A minibinder at the strand and helix of a dehydratase

The target is 4a-hydroxytetrahydrobiopterin dehydratase from Piscirickettsia: MKLNQEHIQAALAKLPSWQQEGDKITRTIRFPLYLDGIRFVTQLAEHAEQVQHHPDLAIHWCNIKIDLSTHDVDGISQKDFDMAKYIESALAKVL

The starting design is a minibinder of 65 residues: RTRREMLPQPPTGSLRIGTRDRGDRVVLRLVDKDGEELVETWPLSNYLAIARFILEVAEEAEANQ

The site has two main parts. A helical face of the target, from Tyr34 to Glu49, mixes nonpolar side chains with polar and charged ones. Beside it, a target loop bearing His54 and Pro55 leads into a strand from Asp56 to His60, with Trp61 and His71 nearby. The binder sets its first helix against the helical face and its first strand against the target strand.

All structures and binding changes here are computational predictions, not measurements. Each round makes one swap in the reference, the best design so far, which is initially the starting design.

1. Serine 14 to phenylalanine alters a binder loop residue that only grazes target Ile59 and His60. The variant is predicted to bind about as well as the reference, and is not kept. The ring rests against target His60, but binder Pro10 leaves target Tyr34 and binder Thr19 loses its hydrogen bond to target Asp56. Gain and losses may cancel.

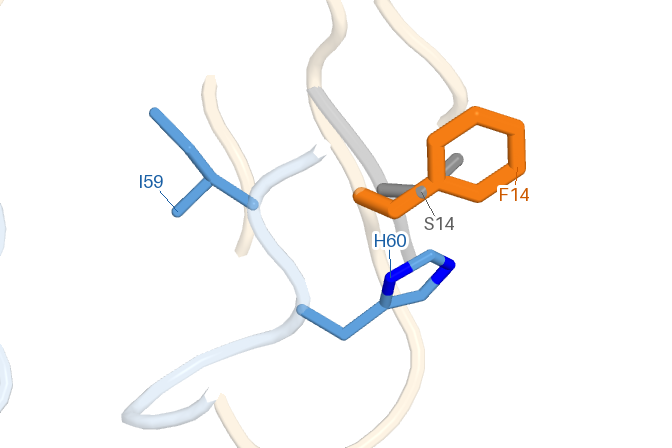
Serine 14 to phenylalanine, with the old side chain in gray, the new one in orange, and target Ile59 and His60 in blue. In every panel, a dashed line is a polar contact in that particular model; the discussion ignores those that don't recur across predictions.

2. Glutamate 59 to glutamine removes the charge from a binder helix residue that lies against target Leu35 and forms a salt bridge with target Arg39. The modelled complex is likely no different in strength, so the reference stands. Glutamine still meets Leu35, but the bridge goes, as does the contact of binder Glu62 with that leucine. The charge pair appears to add little, as is common where water competes for both partners.

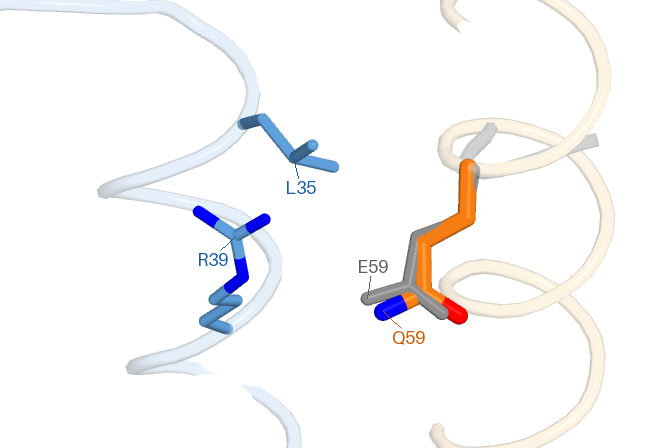
Glutamate 59 to glutamine, beside target Leu35 and Arg39.

3. Tyrosine 47 to histidine changes a ring on the binder helix that sits against target Ala45, His54 and Pro55 and hydrogen-bonds to the Pro55 backbone. According to the model, the swap greatly diminishes binding, and it is dropped. No reliable bound arrangement emerges. The shorter, more polar histidine probably cannot both fill the space and reach the backbone.

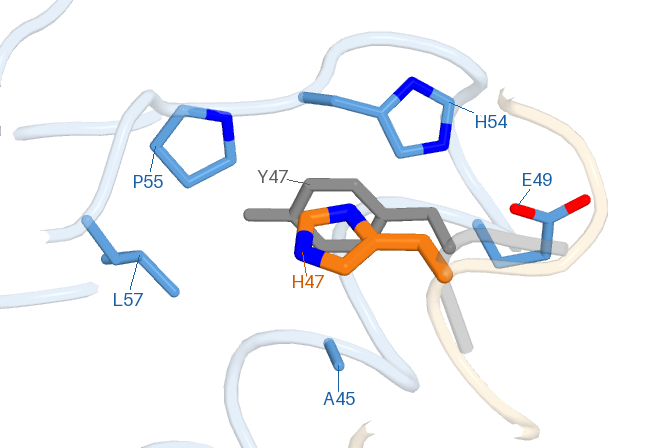
Tyrosine 47 to histidine, among target Ala45, Glu49, His54, Pro55 and Leu57.

4. Aspartate 21 to glutamine lengthens and neutralizes a binder strand residue whose backbone hydrogen-bonds to target His71. The swap is predicted to help binding, and the variant becomes the reference. Gln21 lies against His71, while its backbone bonds to target Asp56. The binder also shifts: its Ile17 takes over from its Leu15 in pairing with and packing against target Ile59, its Arg16 meets target His60, and its Pro10 leaves target Tyr34. Removing a negative charge near Asp56 may ease repulsion, although the new strand alignment could matter as much.

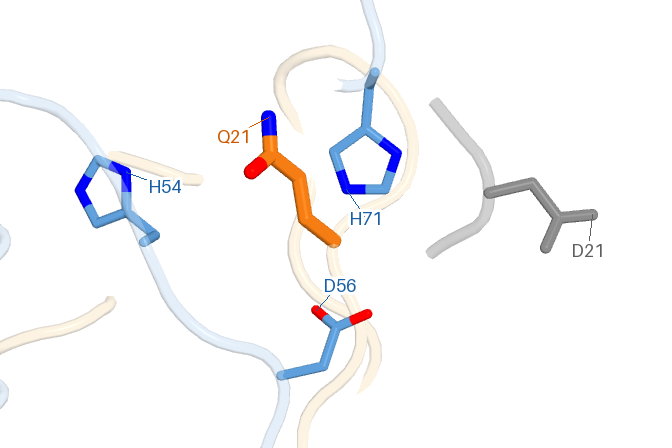
Aspartate 21 to glutamine, with target His54, Asp56 and His71, and the old binder overlaid on the new pose.

5. Proline 10 to glutamine replaces a binder loop residue that now has no consistent contact with the target. The variant is expected to bind about equally well, and proline stays. Glutamine finds no lasting partner either, which probably explains the indifference.

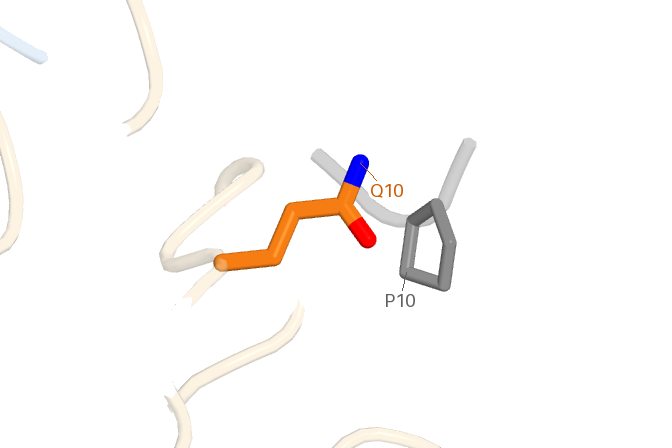
Proline 10 to glutamine, with no target residue near enough to draw.

6. Arginine 16 to serine shortens a binder strand residue that leans on target His60. The predicted complex is about as tight as with the reference, which is retained. Serine still touches His60, though binder Tyr47 loses its packing against target Pro55. The length and charge of arginine seem dispensable here.

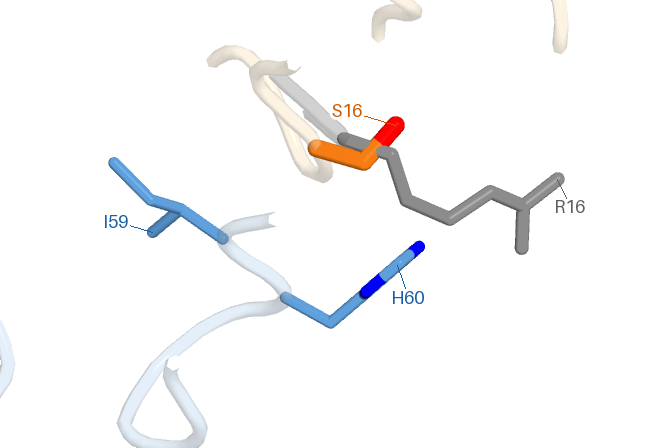
Arginine 16 to serine, beside target Ile59 and His60.

7. Arginine 20 to asparagine changes a binder strand residue that rests on target Asp56 and forms a salt bridge with it, while lying near the like charge of target Lys24. The model suggests little effect on binding, and the swap is not adopted. Asparagine only brushes target His71, and the binder shifts so that its Leu15 again pairs with target Ile59 in place of its Ile17. Losing an attraction together with a repulsion may leave the balance unchanged.

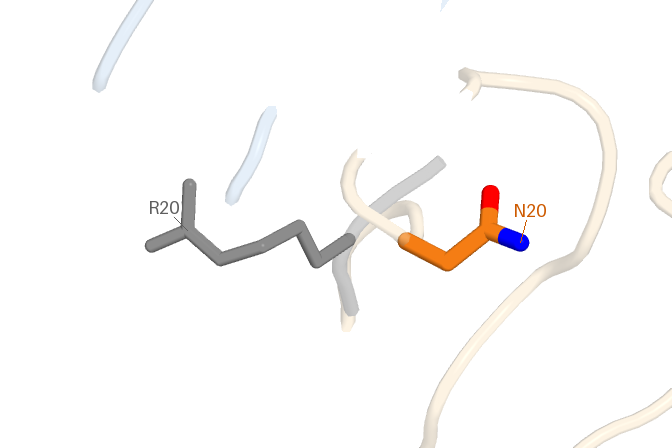
Arginine 20 to asparagine, with the old binder overlaid on the new pose and no target residue close enough to show.

8. Glycine 18 to isoleucine adds a branched side chain where the binder strand skims target Leu57 and Ala58. The swap seems neutral for predicted binding, so glycine remains. Isoleucine packs against Ala58, and binder Arg20 gains a hydrogen bond to the target Leu57 backbone. The contacts do not explain why these additions bring no benefit.

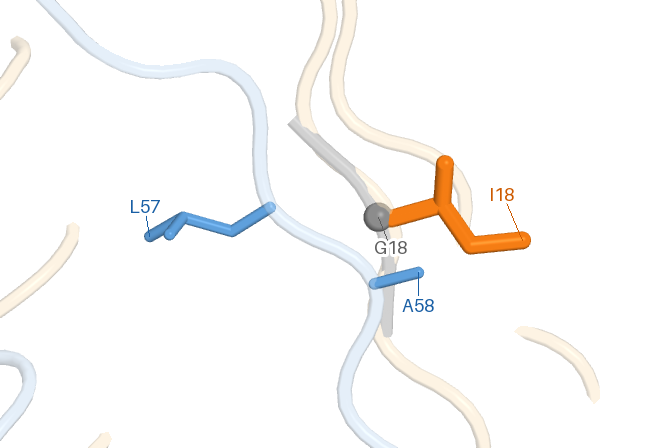
Glycine 18 to isoleucine, next to target Leu57 and Ala58.

9. Arginine 52 to lysine keeps the positive charge of a binder helix residue that forms a salt bridge with target Glu46. The variant is computed to bind much as the reference does, and is set aside. Lysine loses the bridge and only grazes target Thr42, while binder Pro10 gains contact with target His60. This bridge, too, may be worth little, or the loop contact may compensate.

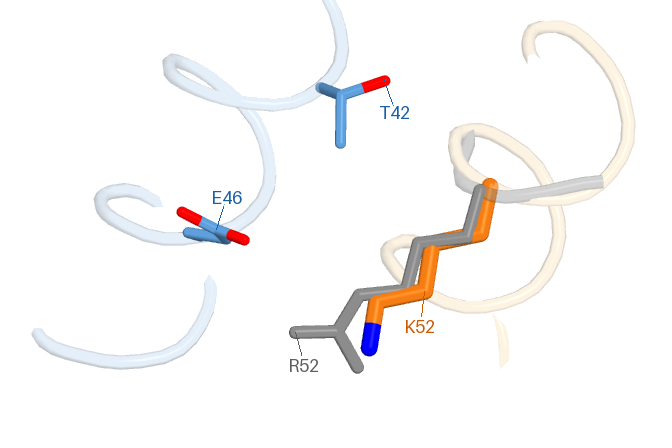
Arginine 52 to lysine, with target Thr42 and Glu46.

10. Tyrosine 47 to histidine is now made in the binder carrying Gln21, where the tyrosine touches target Ala45, His54 and Pro55 and bonds to the Pro55 backbone. The complex is predicted to be far looser, and tyrosine stays. As in round 3, the binder cannot be placed with confidence. The shift along the strand apparently does nothing to relieve the dependence on this side chain.

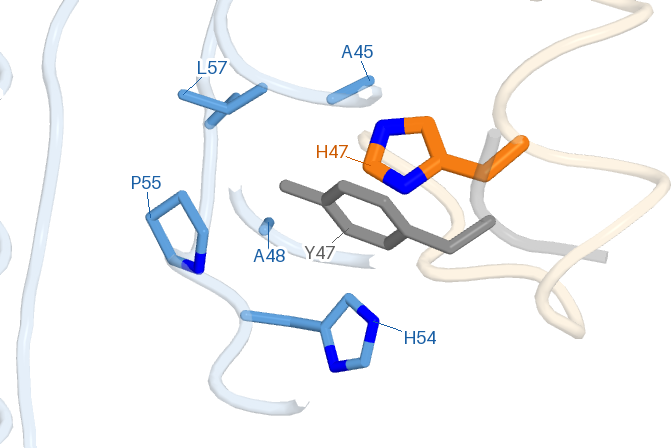
Tyrosine 47 to histidine, among target Ala45, Ala48, His54, Pro55 and Leu57.

11. Tyrosine 47 to tryptophan puts a larger ring at the same binder position, against target Ala45, His54 and Pro55. By the model's account, binding falls sharply, and the swap is discarded. Tryptophan keeps those neighbors and also reaches target Leu57, but the hydrogen bond to the Pro55 backbone is gone. Together with the histidine results, this suggests that aromatic packing alone is insufficient, and that the site favors the shape of tyrosine and the placement of its hydroxyl.

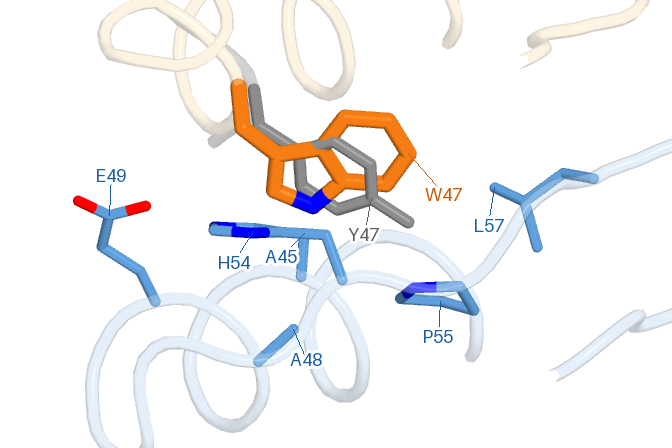
Tyrosine 47 to tryptophan, with target Ala45, Ala48, Glu49, His54, Pro55 and Leu57.

12. Leucine 44 to phenylalanine makes an aromatic residue of one on the binder helix that rests against target His54. The swap appears to hurt predicted binding badly and is not carried forward. The model settles on no dependable pose, so the new contacts are unknown. A broad, rigid ring may not fit where the branched leucine does.

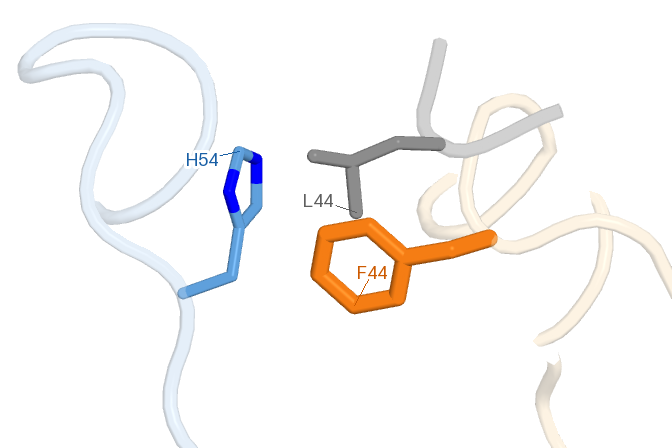
Leucine 44 to phenylalanine, beside target His54.

13. Arginine 16 to alanine trims the binder strand side chain lying on target His60 to a methyl group. The variant is predicted to bind about the same, leaving the reference unchanged. Alanine makes only glancing contact with target Ile59 and His60, and binder Tyr47 again loses its packing with target Pro55. Since serine is also tolerated, this side chain probably supplies little of the binding.

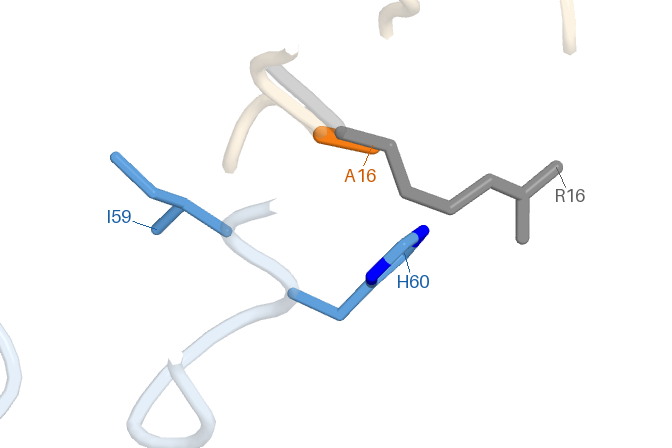
Arginine 16 to alanine, near target Ile59 and His60.

14. Serine 14 to leucine places a nonpolar group in the binder loop, where serine now brushes target His60 and Trp61. The computed complex is likely neither tighter nor looser, and serine is retained. Leu14 hydrogen-bonds to target Tyr34 through its backbone. As with phenylalanine, added nonpolar bulk seems to offer no net advantage here.

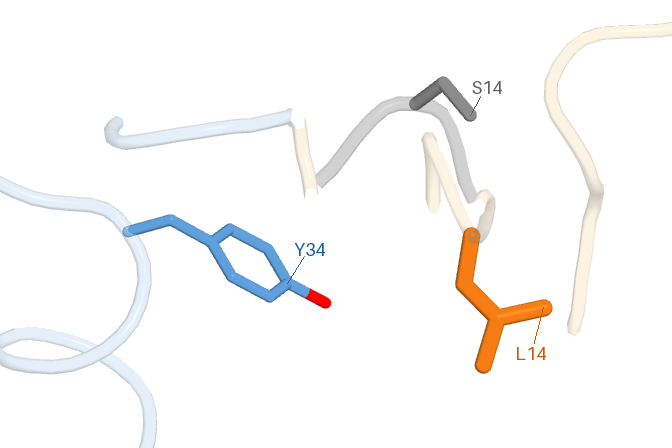
Serine 14 to leucine, with target Tyr34, and the old binder overlaid on the new pose.

15. Glycine 13 to tryptophan enlarges a binder loop residue in light contact with target His60 and Trp61. The model indicates diminished binding, and the swap is dropped. Tryptophan merely skims target Tyr34 and Ile59. The binder shifts, with its Leu15 replacing its Ile17 at target Ile59 and its Ser14 replacing its Arg16 at target His60. The loop may need the flexibility or small size of glycine; the shift alone is a doubtful cause, since a similar one is neutral in round 7.

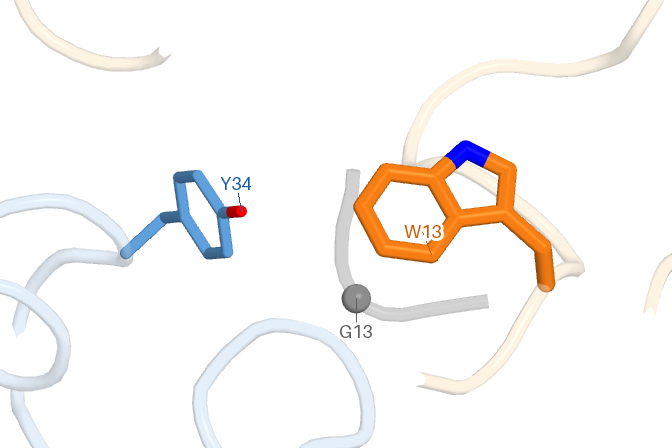
Glycine 13 to tryptophan, near target Tyr34, with the old binder overlaid on the new pose.

16. Leucine 15 to aspartate introduces a charge at a binder loop position that only just reaches target Ile59. The swap is predicted to hurt binding severely, so leucine stays. No trustworthy pose is found, and so slight a contact does not explain so large a loss. Leucine may support the binder's own structure, or a carboxylate may be costly near nonpolar surface.

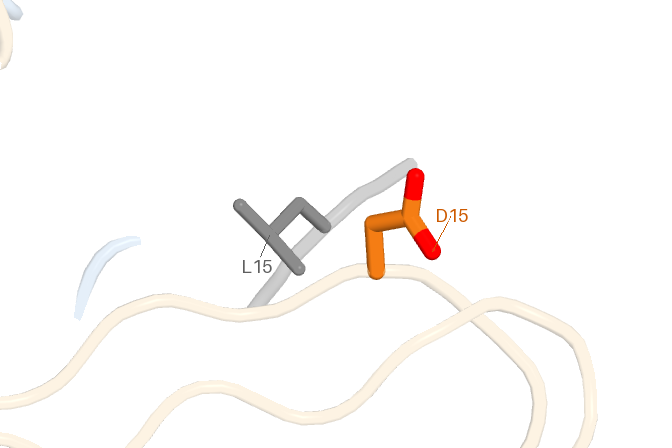
Leucine 15 to aspartate, with no target residue within drawing distance.

17. Alanine 51 to lysine puts a long, charged side chain on the binder helix, where the backbone hydrogen-bonds to target Thr42. The variant is expected to bind far worse and is rejected. Its position on the target is uncertain. A backbone contact implies that the helices approach closely, probably leaving too little room for lysine.

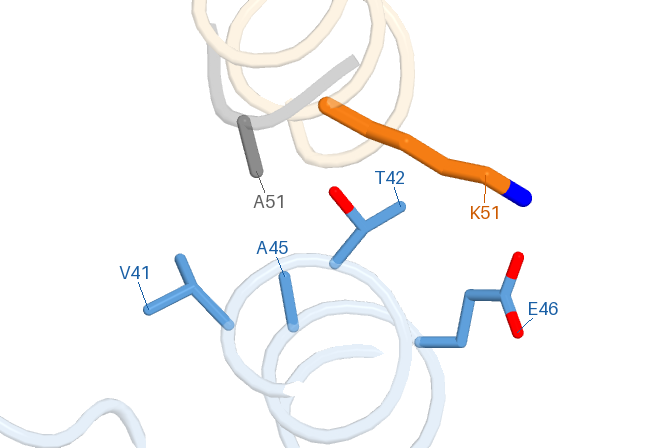
Alanine 51 to lysine, with target Val41, Thr42, Ala45 and Glu46.

18. Leucine 44 to asparagine exchanges the binder helix residue against target His54 for a polar one of similar size. The modelled complex is much looser, and the reference holds. No bound geometry can be assigned reliably. Taken with phenylalanine, the result suggests that this position needs both the nonpolar character and the shape of leucine.

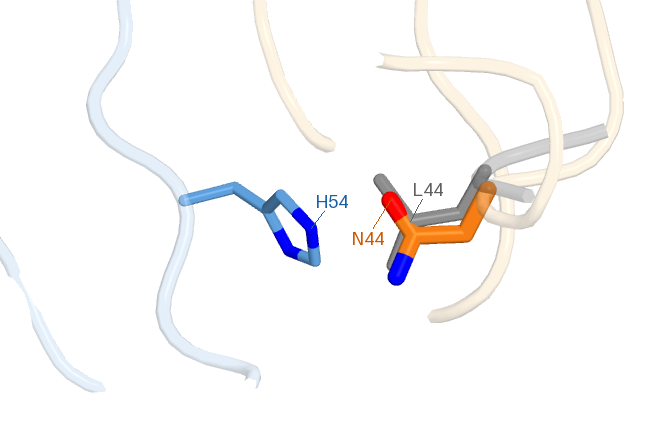
Leucine 44 to asparagine, beside target His54.

19. Threonine 19 to isoleucine changes a binder strand residue that hydrogen-bonds to the backbone of target Leu57 through both its own backbone and its hydroxyl. According to the model, the swap likely enhances binding, and it enters the reference. The backbone pairing survives, while the hydroxyl bond gives way to packing against Leu57. Both residues branch at the beta carbon, which suits a strand, but isoleucine probably gains by covering nonpolar surface without having to strip water from a hydroxyl.

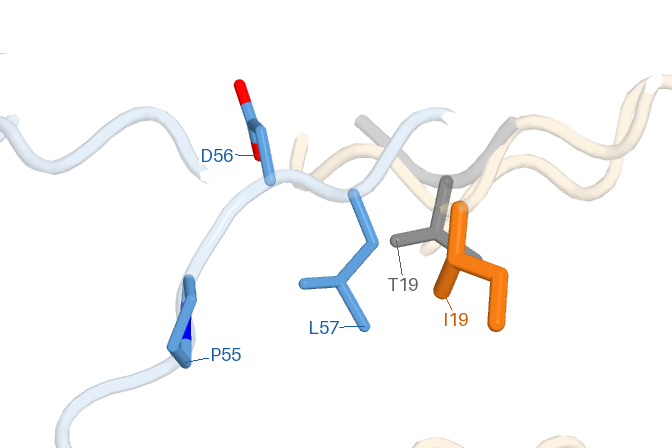
Threonine 19 to isoleucine, with target Pro55, Asp56 and Leu57.

The best design overall carries aspartate 21 to glutamine and threonine 19 to isoleucine. It is predicted to bind far better than the starting design, and its interface is modelled with confidence.

Its sequence is: RTRREMLPQPPTGSLRIGIRQRGDRVVLRLVDKDGEELVETWPLSNYLAIARFILEVAEEAEANQ

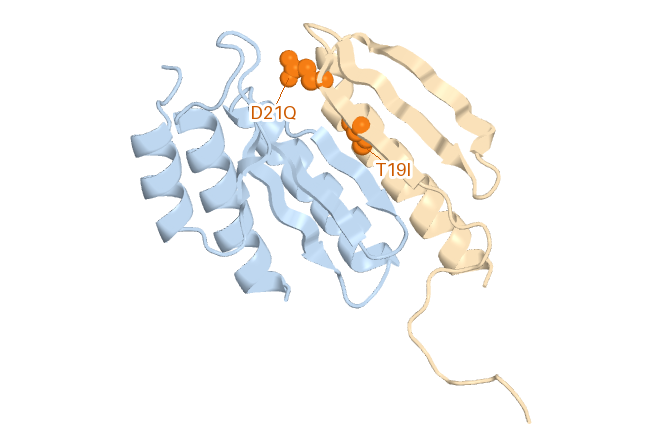
The whole final complex, with the target in pale blue, the binder in pale orange, and the side chains that differ from the start as orange spheres.

Along the target strand, the predictions favor backbone pairing reinforced by nonpolar side chains: binder Ile17 with target Ile59, and binder Ile19 with target Leu57. At binder position 21, beside target Asp56 and His71, they prefer neutral glutamine to aspartate.

On the binder helix, they favor leucine at 44 against target His54, tyrosine at 47 reaching the target Pro55 backbone, and a small residue such as alanine at 51 opposite target Thr42. Binder Leu48, Ile54, Leu55 and Ala58 cover more of the helical face, though no swap tests them. The salt bridges from binder positions 20, 52 and 59 can each be given up with little predicted change, and positions 10, 14, 16 and 18 tolerate the swaps tried without gaining from them.

The predictions argue against histidine or tryptophan at binder position 47, an aromatic or polar residue at 44, and a long, charged one at 51. In the binder loop, they disfavor bulk at 13 and a negative charge at 15, even though both positions make little direct contact with the target.